# Mutating a minibinder against a Gemmiger transcriptional regulator

A phenylalanine near the target's C-terminus, the second of an adjacent pair, presents its aromatic ring to the binder from a largely helical site. The target is a predicted transcriptional regulator from Gemmiger, or possibly one domain of it, and the binder is a 65-residue minibinder with three helices.

Target sequence: MKKQNSLYRMTTSEMQIMTYLWNSKEPAIASQIVSDLIPTQNCTWKPRSVFTILKSLSEKDLIHDVGYVRTGKTYSRKFAPKVSRAEYLAMQVMNELPDQELPEFLEFFQGKVG

Starting binder: QYSEAEVERRAPSPFLRAFNRLYRRFRRQLREAGADVGPEPTDLEVLEAGGEAAARAERLLRRKQ

The two are predicted to dock like this:
């Protein structure tokens, strides 16, 4: 039965970067993400892993490129969430509920079933 | 935008309990990632989060079909 794999589930390192992006007022570049997160007590990854983690989040359709900014003599890609926290929770619900329960779940929250 | 009467009526639902488990897991993951998620959510806060998740799920289903 399960074809529902962990495609949408995040590792701890992915969640740390994803949460940073959700909390950011604007899209962020990799150097900013490293600078802000590496010094924190709970950081689980090293600076050289940042692009691997960002690539994994992008492959999961959780973030996307939204432009770039010049940094010194080069440019840096900007990353932003592709889904909100609420959309991510919705994806988890859709992944973890059996297909036949999903319509009832939706109707419950819309007030159609009390 | 749930009234207190609506919260009380809906609080025992198995759908709210199932969502609450997912929501608490997500809040724990956020907290472990460094986010300030605040204190234990009230039944109203859980119901509101579930309503937003349901609305988003409905939009995602329409987009795929």
């Amino acid at each position: 039965m399960k074809k529902q794999n962990s495609l949408y589930r995040m590792t701890t390192s992915e969640m740390q970067i994803m949460t940073y992006l959700w909390n950011s007022k604007e899209p962020a570049i990799a150097s900013q993400i490293v600078s802000d997160l590496i010094p924190t007590q709970n950081c689980t990854w090293k600076p050289r892993s940042v692009f691997t983690i960002l690539k994994s989040l992008s492959e999961k359709d959780l973030i996307h490129d939204v432009g770039y900014v010049r940094t010194g003599k080069t440019y840096s890609r900007k990353f932003a969430p592709k889904v909100s926290r609420a959309e991510y929770l919705a994806m988890q619900v859709m992944n973890e509920l059996p297909d036949q329960e999903l319509p009832e779940f939706l109707e419950f929250f819309q007030g159609k079933v009390g | 935008q749930y009234s207190e009467a609506e919260v009380e009526r809906r609080a025992p639902s198995p759908f709210l309990r199932a969502f609450n488990r997912l929501y608490r897991r997500f809040r724990r993951q956020l907290r472990e990632a460094g986010a300030d998620v605040g204190p234990e959510p009230t039944d109203l806060e859980v119901l509101e989060a579930g309503g937003e998740a349901a609305a988003r799920a409905e939009r995602l289903l329409r987009r795929k079909q």

None of these binders has been made or tested, so every structure and binding effect is a computed prediction. Each trial mutates the parent, meaning the best design so far, and is judged against it.

## Trial 1: R10M

Does R10M leave the binder binding better or worse than the parent? Far worse, by prediction, so the parent stays.

In the binder's first helix, Arg10 lies against target Phe108 and hydrogen-bonds to its backbone. Methionine cannot donate that bond. However, the variant has no reliable modelled pose, so the contacts cannot show whether this or something else causes the drop.

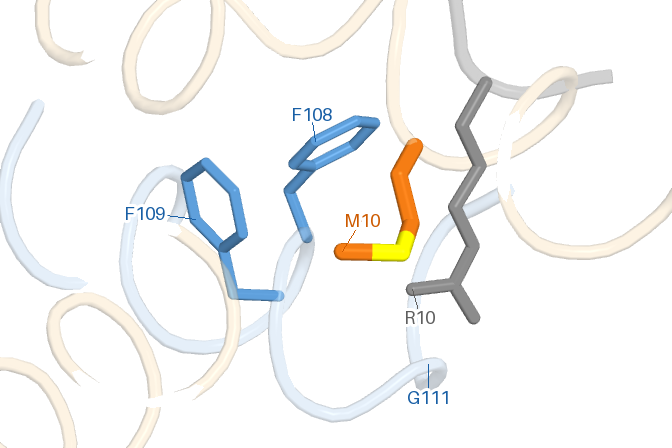
R10M is overlaid on the parent's pose near target Phe108, Phe109 and Gly111, with the old side chain gray, the new one orange and target residues blue. Dashes in these pictures mark polar contacts in a single prediction; the discussion ignores those that don't recur across predictions.

## Trial 2: G50W

Is it correct to say that G50W outperforms the parent? No, it is predicted to underperform by a wide margin and is dropped.

Binder Gly50, in the third helix, just grazes target Phe109. With tryptophan there, the binder cannot be placed on the target with confidence. A plausible inference is that this spot has no room for a large side chain.

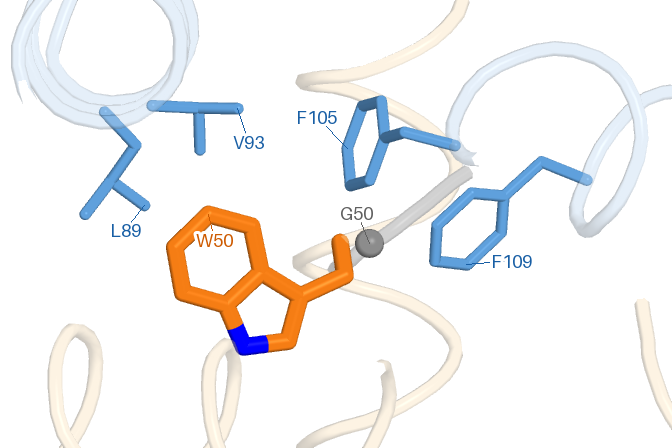
G50W is shown with target Leu89, Val93, Phe105 and Phe109.

## Trial 3: L22I

Is L22I deleterious to binding? No, it is predicted to be advantageous, and the variant becomes the parent.

Leu22, in the binder's second helix, rests against target Val93 and Glu96. Isoleucine keeps both and adds target Gln92, although binder Phe19 loses touch with target Phe109 in this model. Moving the branch closer to the backbone may fit the same hydrophobic bulk more snugly against the target helix.

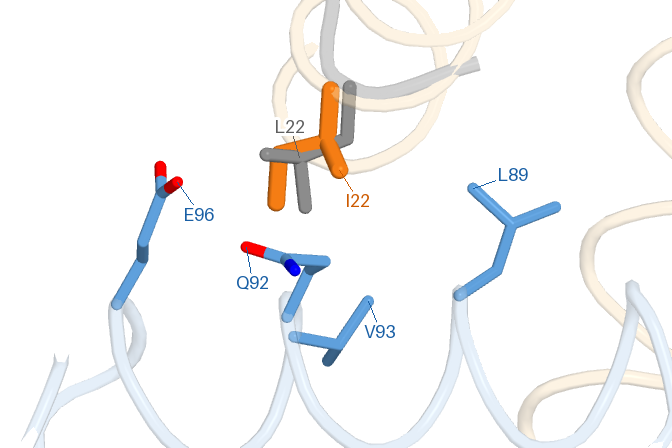
L22I is shown with target Leu89, Gln92, Val93 and Glu96.

## Trial 4: A35E

Compared with the parent, does A35E improve binding? Yes, predicted binding improves, and the mutation is carried forward with L22I.

Ala35, in the loop after the binder's second helix, hardly reaches target Thr19. Glutamate packs against that threonine and hydrogen-bonds to target Asn23. Its length and carboxylate probably suit this polar edge of the site. Elsewhere, binder Ala53 gains contact with target Leu89.

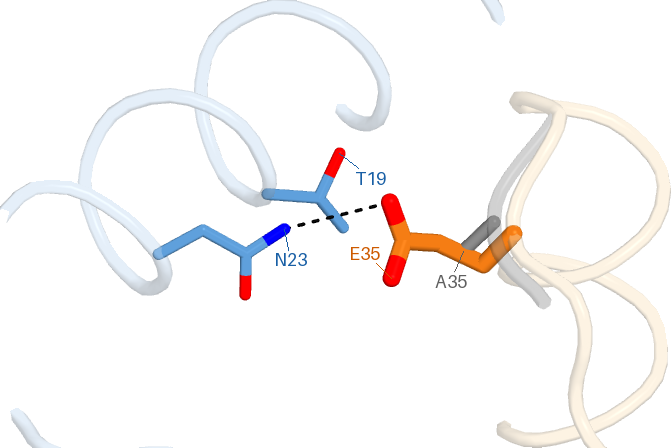
A35E is shown with target Thr19 and Asn23.

## Trial 5: Q29L

Does Q29L make the binder bind better? No, it is expected to bind far worse, so glutamine stays.

Gln29, in the binder's second helix, leans on target Met15. Leucine might seem a natural partner for methionine, yet the variant yields no trustworthy pose, leaving no new contacts to explain the loss. A hydrophobic neighbor does not guarantee that a hydrophobic replacement will help.

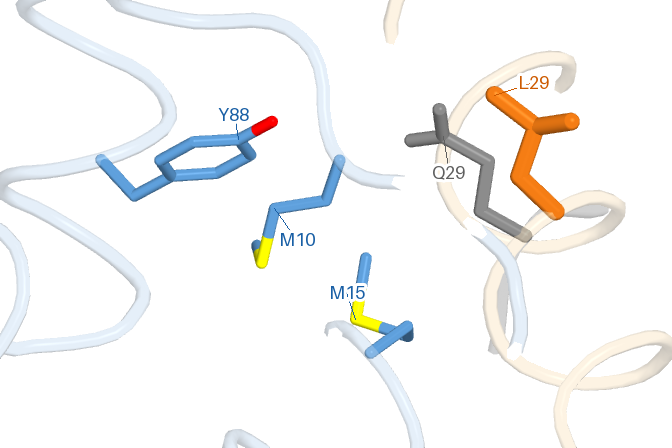
Q29L is overlaid on the parent's pose near target Met10, Met15 and Tyr88.

## Trial 6: A57L

What happens to binding with A57L? It improves in the prediction, and A57L joins L22I and A35E in the parent.

Ala57, in the binder's third helix, touches only target Met94. Leucine keeps that contact and extends to target Phe105 and Leu106, apparently filling hydrophobic space that a methyl group leaves empty. Binder Leu60 also gains target Ala90 and Met91, while binder Glu52 eases off target Ala86.

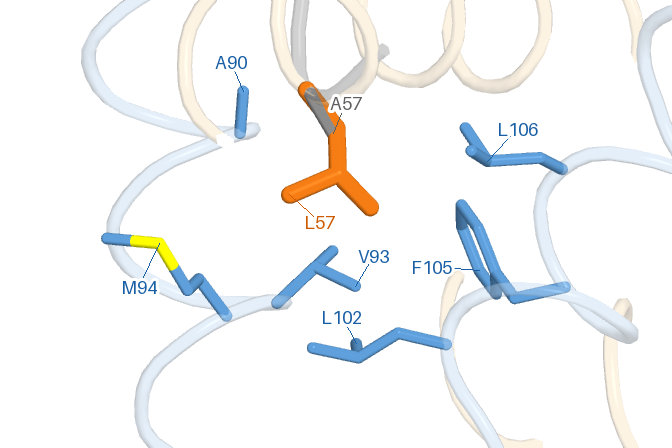
A57L is shown among target residues including Met94, Leu102, Phe105 and Leu106.

## Trial 7: R56A

Does R56A leave binding better or worse than the parent's? Neither; modelled binding looks about equal, and the parent is kept.

Arg56, in the binder's third helix, sits against target Ala86 and Glu87, and alanine does too. This suggests that the long, charged side chain adds little here. Binder Phe19, Ala53 and Leu60 lose their respective contacts with target Val93, Leu89 and Met91, at no evident cost.

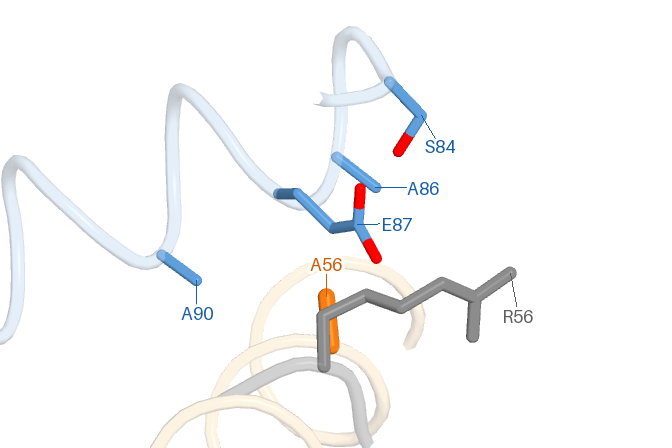
R56A is shown with target Ser84, Ala86, Glu87 and Ala90.

## Trial 8: G50Q

Is it fair to say that G50Q outperforms the parent? No, its computed binding falls far short, and glycine is retained.

Where binder Gly50 only brushes target Phe109, glutamine presses against it. Meanwhile, binder Arg10 loses both its packing and its backbone hydrogen bond with target Phe108, and binder Phe19 loses target Phe109. As with tryptophan, crowding is a likely cause: the added side chain may wedge the neighboring surfaces apart.

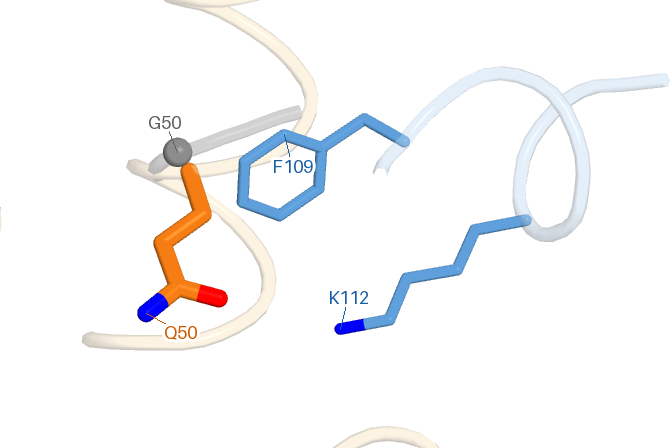
G50Q is shown with target Phe109 and Lys112.

## Trial 9: L60I

Is L60I deleterious to binding? No, it is predicted to be neutral, and the parent is unchanged.

Leu60, in the binder's third helix, spans target Ala90, Met91 and Met94. Isoleucine reaches only Met94, and binder Leu61 loses its own contact with that residue. The thinner packing does not show in the outcome, so this end of the helix seems to tolerate some variation in shape.

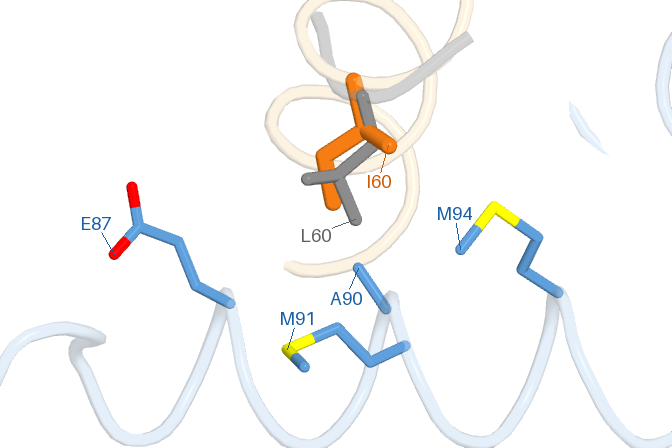
L60I is shown with target Glu87, Ala90, Met91 and Met94.

## Trial 10: G50F

Relative to the parent, does G50F have improved binding? No, predicted binding declines sharply, and the mutation is discarded.

Phenylalanine turns the glancing contact of binder Gly50 into packing against target Phe109. But binder Arg10 loses its hydrogen bond to target Phe108, binder Leu16 loses target Phe109, and binder Phe19 loses target Phe105. Polar and aromatic replacements both fare badly, which points to size, whatever the chemistry.

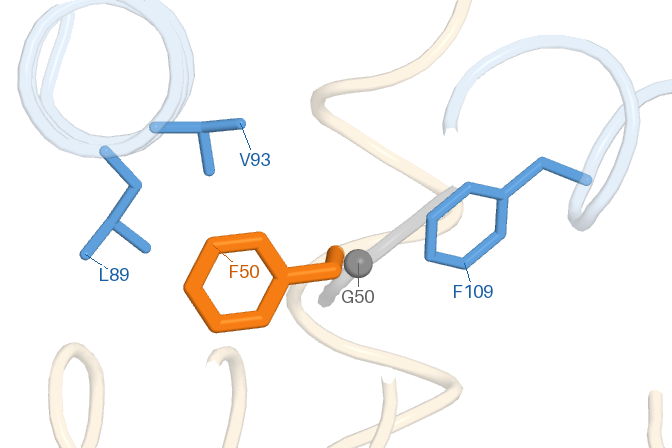
G50F is shown with target Leu89, Val93 and Phe109.

## Trial 11: R21K

Does R21K make the binder bind better? No, computed binding stays about the same, so arginine remains.

Arg21, in the binder's second helix, only skims target Glu96, and lysine makes no lasting target contact. The swap preserves the positive charge at a peripheral position, which probably explains the small consequence.

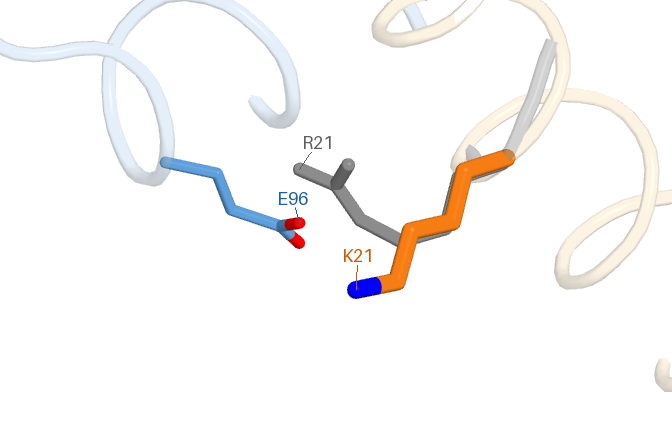
R21K is shown with target Glu96.

## Trial 12: E52V

What happens to binding with E52V? Very little; the prediction is roughly unchanged, and the parent stands.

Glu52, in the binder's third helix, makes only marginal contact with target Ala86, as does valine. Neighboring binder Ala53 loses target Leu89. With so little target surface engaged at position 52, a charged or hydrophobic side chain appears to serve equally well.

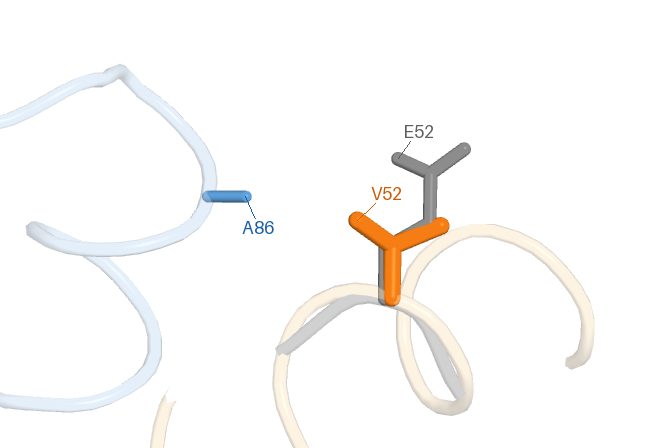
E52V is shown with target Ala86.

## Trial 13: L16Y

Does L16Y bind better or worse than the parent? Neither; the two look about equal in the prediction, and leucine is kept.

Leu16, in the binder's second helix, nestles against target Phe108 and Phe109. Tyrosine retains only Phe108, and binder Ala54 loses target Phe105. The aromatic ring may compensate for the lost packing, but the contacts do not establish that.

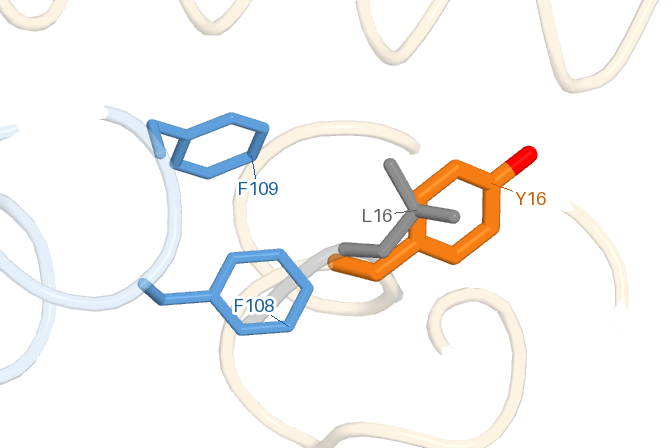
L16Y is shown with target Phe108 and Phe109.

## Trial 14: A18V

Is it correct that A18V outperforms the parent? No, predicted performance is on par, and it is not adopted.

Ala18, in the binder's second helix, scarcely meets target Leu97. Valine packs against it, as binder Phe15 now does, but binder Leu60 loses target Met94. The gains and the loss may offset each other.

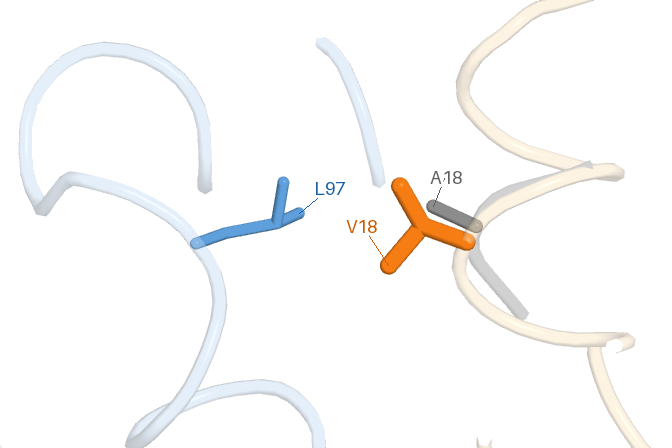
A18V is shown with target Leu97.

## Trial 15: R10L

Is R10L deleterious to binding? No, it is modelled as neutral, and the parent keeps arginine.

Leucine preserves the packing of binder Arg10 against target Phe108 while giving up the backbone hydrogen bond. That bond therefore seems dispensable in this parent. Methionine, also hydrophobic, fares far worse in the starting design. Either side-chain shape or the mutations adopted since could account for the difference, and these trials cannot separate the two.

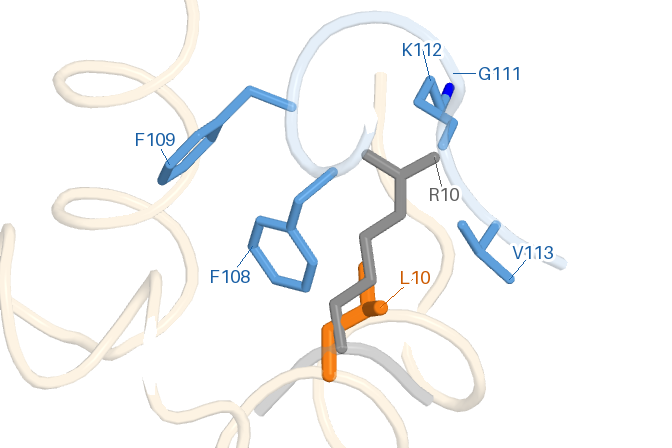
R10L is shown with target Phe108, Phe109, Gly111, Lys112 and Val113.

## Trial 16: D43P

Compared with the parent, does D43P improve binding? No, expected binding is on a par, so the parent stays.

Binder Asp43 lies at the start of the third helix, and neither it nor proline keeps a steady contact with the target. Proline is often tolerated in a helix's first turn, where its missing backbone hydrogen matters least, and that may apply here.

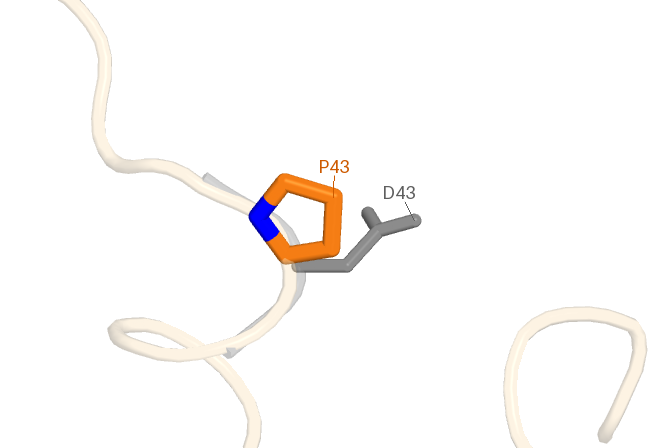
D43P is shown with no target residue near enough to be drawn.

## L22I, A35E and A57L together

The best design overall carries L22I, A35E and A57L. It is predicted to bind far better than the starting binder, and its interface is modelled with confidence.

Final binder: QYSEAEVERRAPSPFLRAFNRIYRRFRRQLREAGEDVGPEPTDLEVLEAGGEAAARLERLLRRKQ

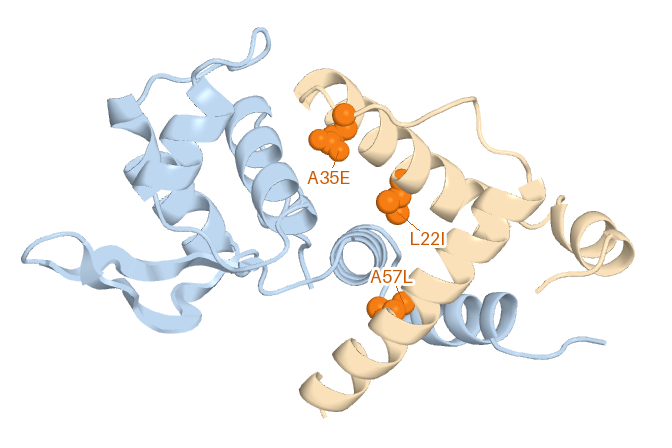
The whole complex is shown with the target pale blue, the binder pale orange and binder Ile22, Glu35 and Leu57 as orange spheres.

## What this target wants from a binder

The predictions favor broad hydrophobic coverage of the target's helices. Binder Phe15, Leu16, Phe19, Leu47 and Ala54 cover the aromatic patch of target Phe105, Phe108 and Phe109, while binder Phe26 lies among target Met15, Trp22, Tyr88 and Leu89. Of these binder residues only Leu16 is varied, so the importance of the others is inferred from contacts.

The gains come from side chains matched to their surroundings: a beta-branched isoleucine at binder position 22 against target Gln92, Val93 and Glu96, a leucine at 57 reaching target Met94, Phe105 and Leu106, and a glutamate at 35 hydrogen-bonding to target Asn23. Binder Arg25 and Arg59 add modelled salt bridges to target Glu96 and Glu87, respectively.

The predictions also favor keeping glycine at binder position 50, where every larger residue tried fares badly, and glutamine over leucine at 29. At position 10, arginine or leucine serves in the improved binder, while methionine calls for caution. Binder positions 16, 18, 21, 43, 52, 56 and 60 accept the single substitutions tried, with no predicted gain.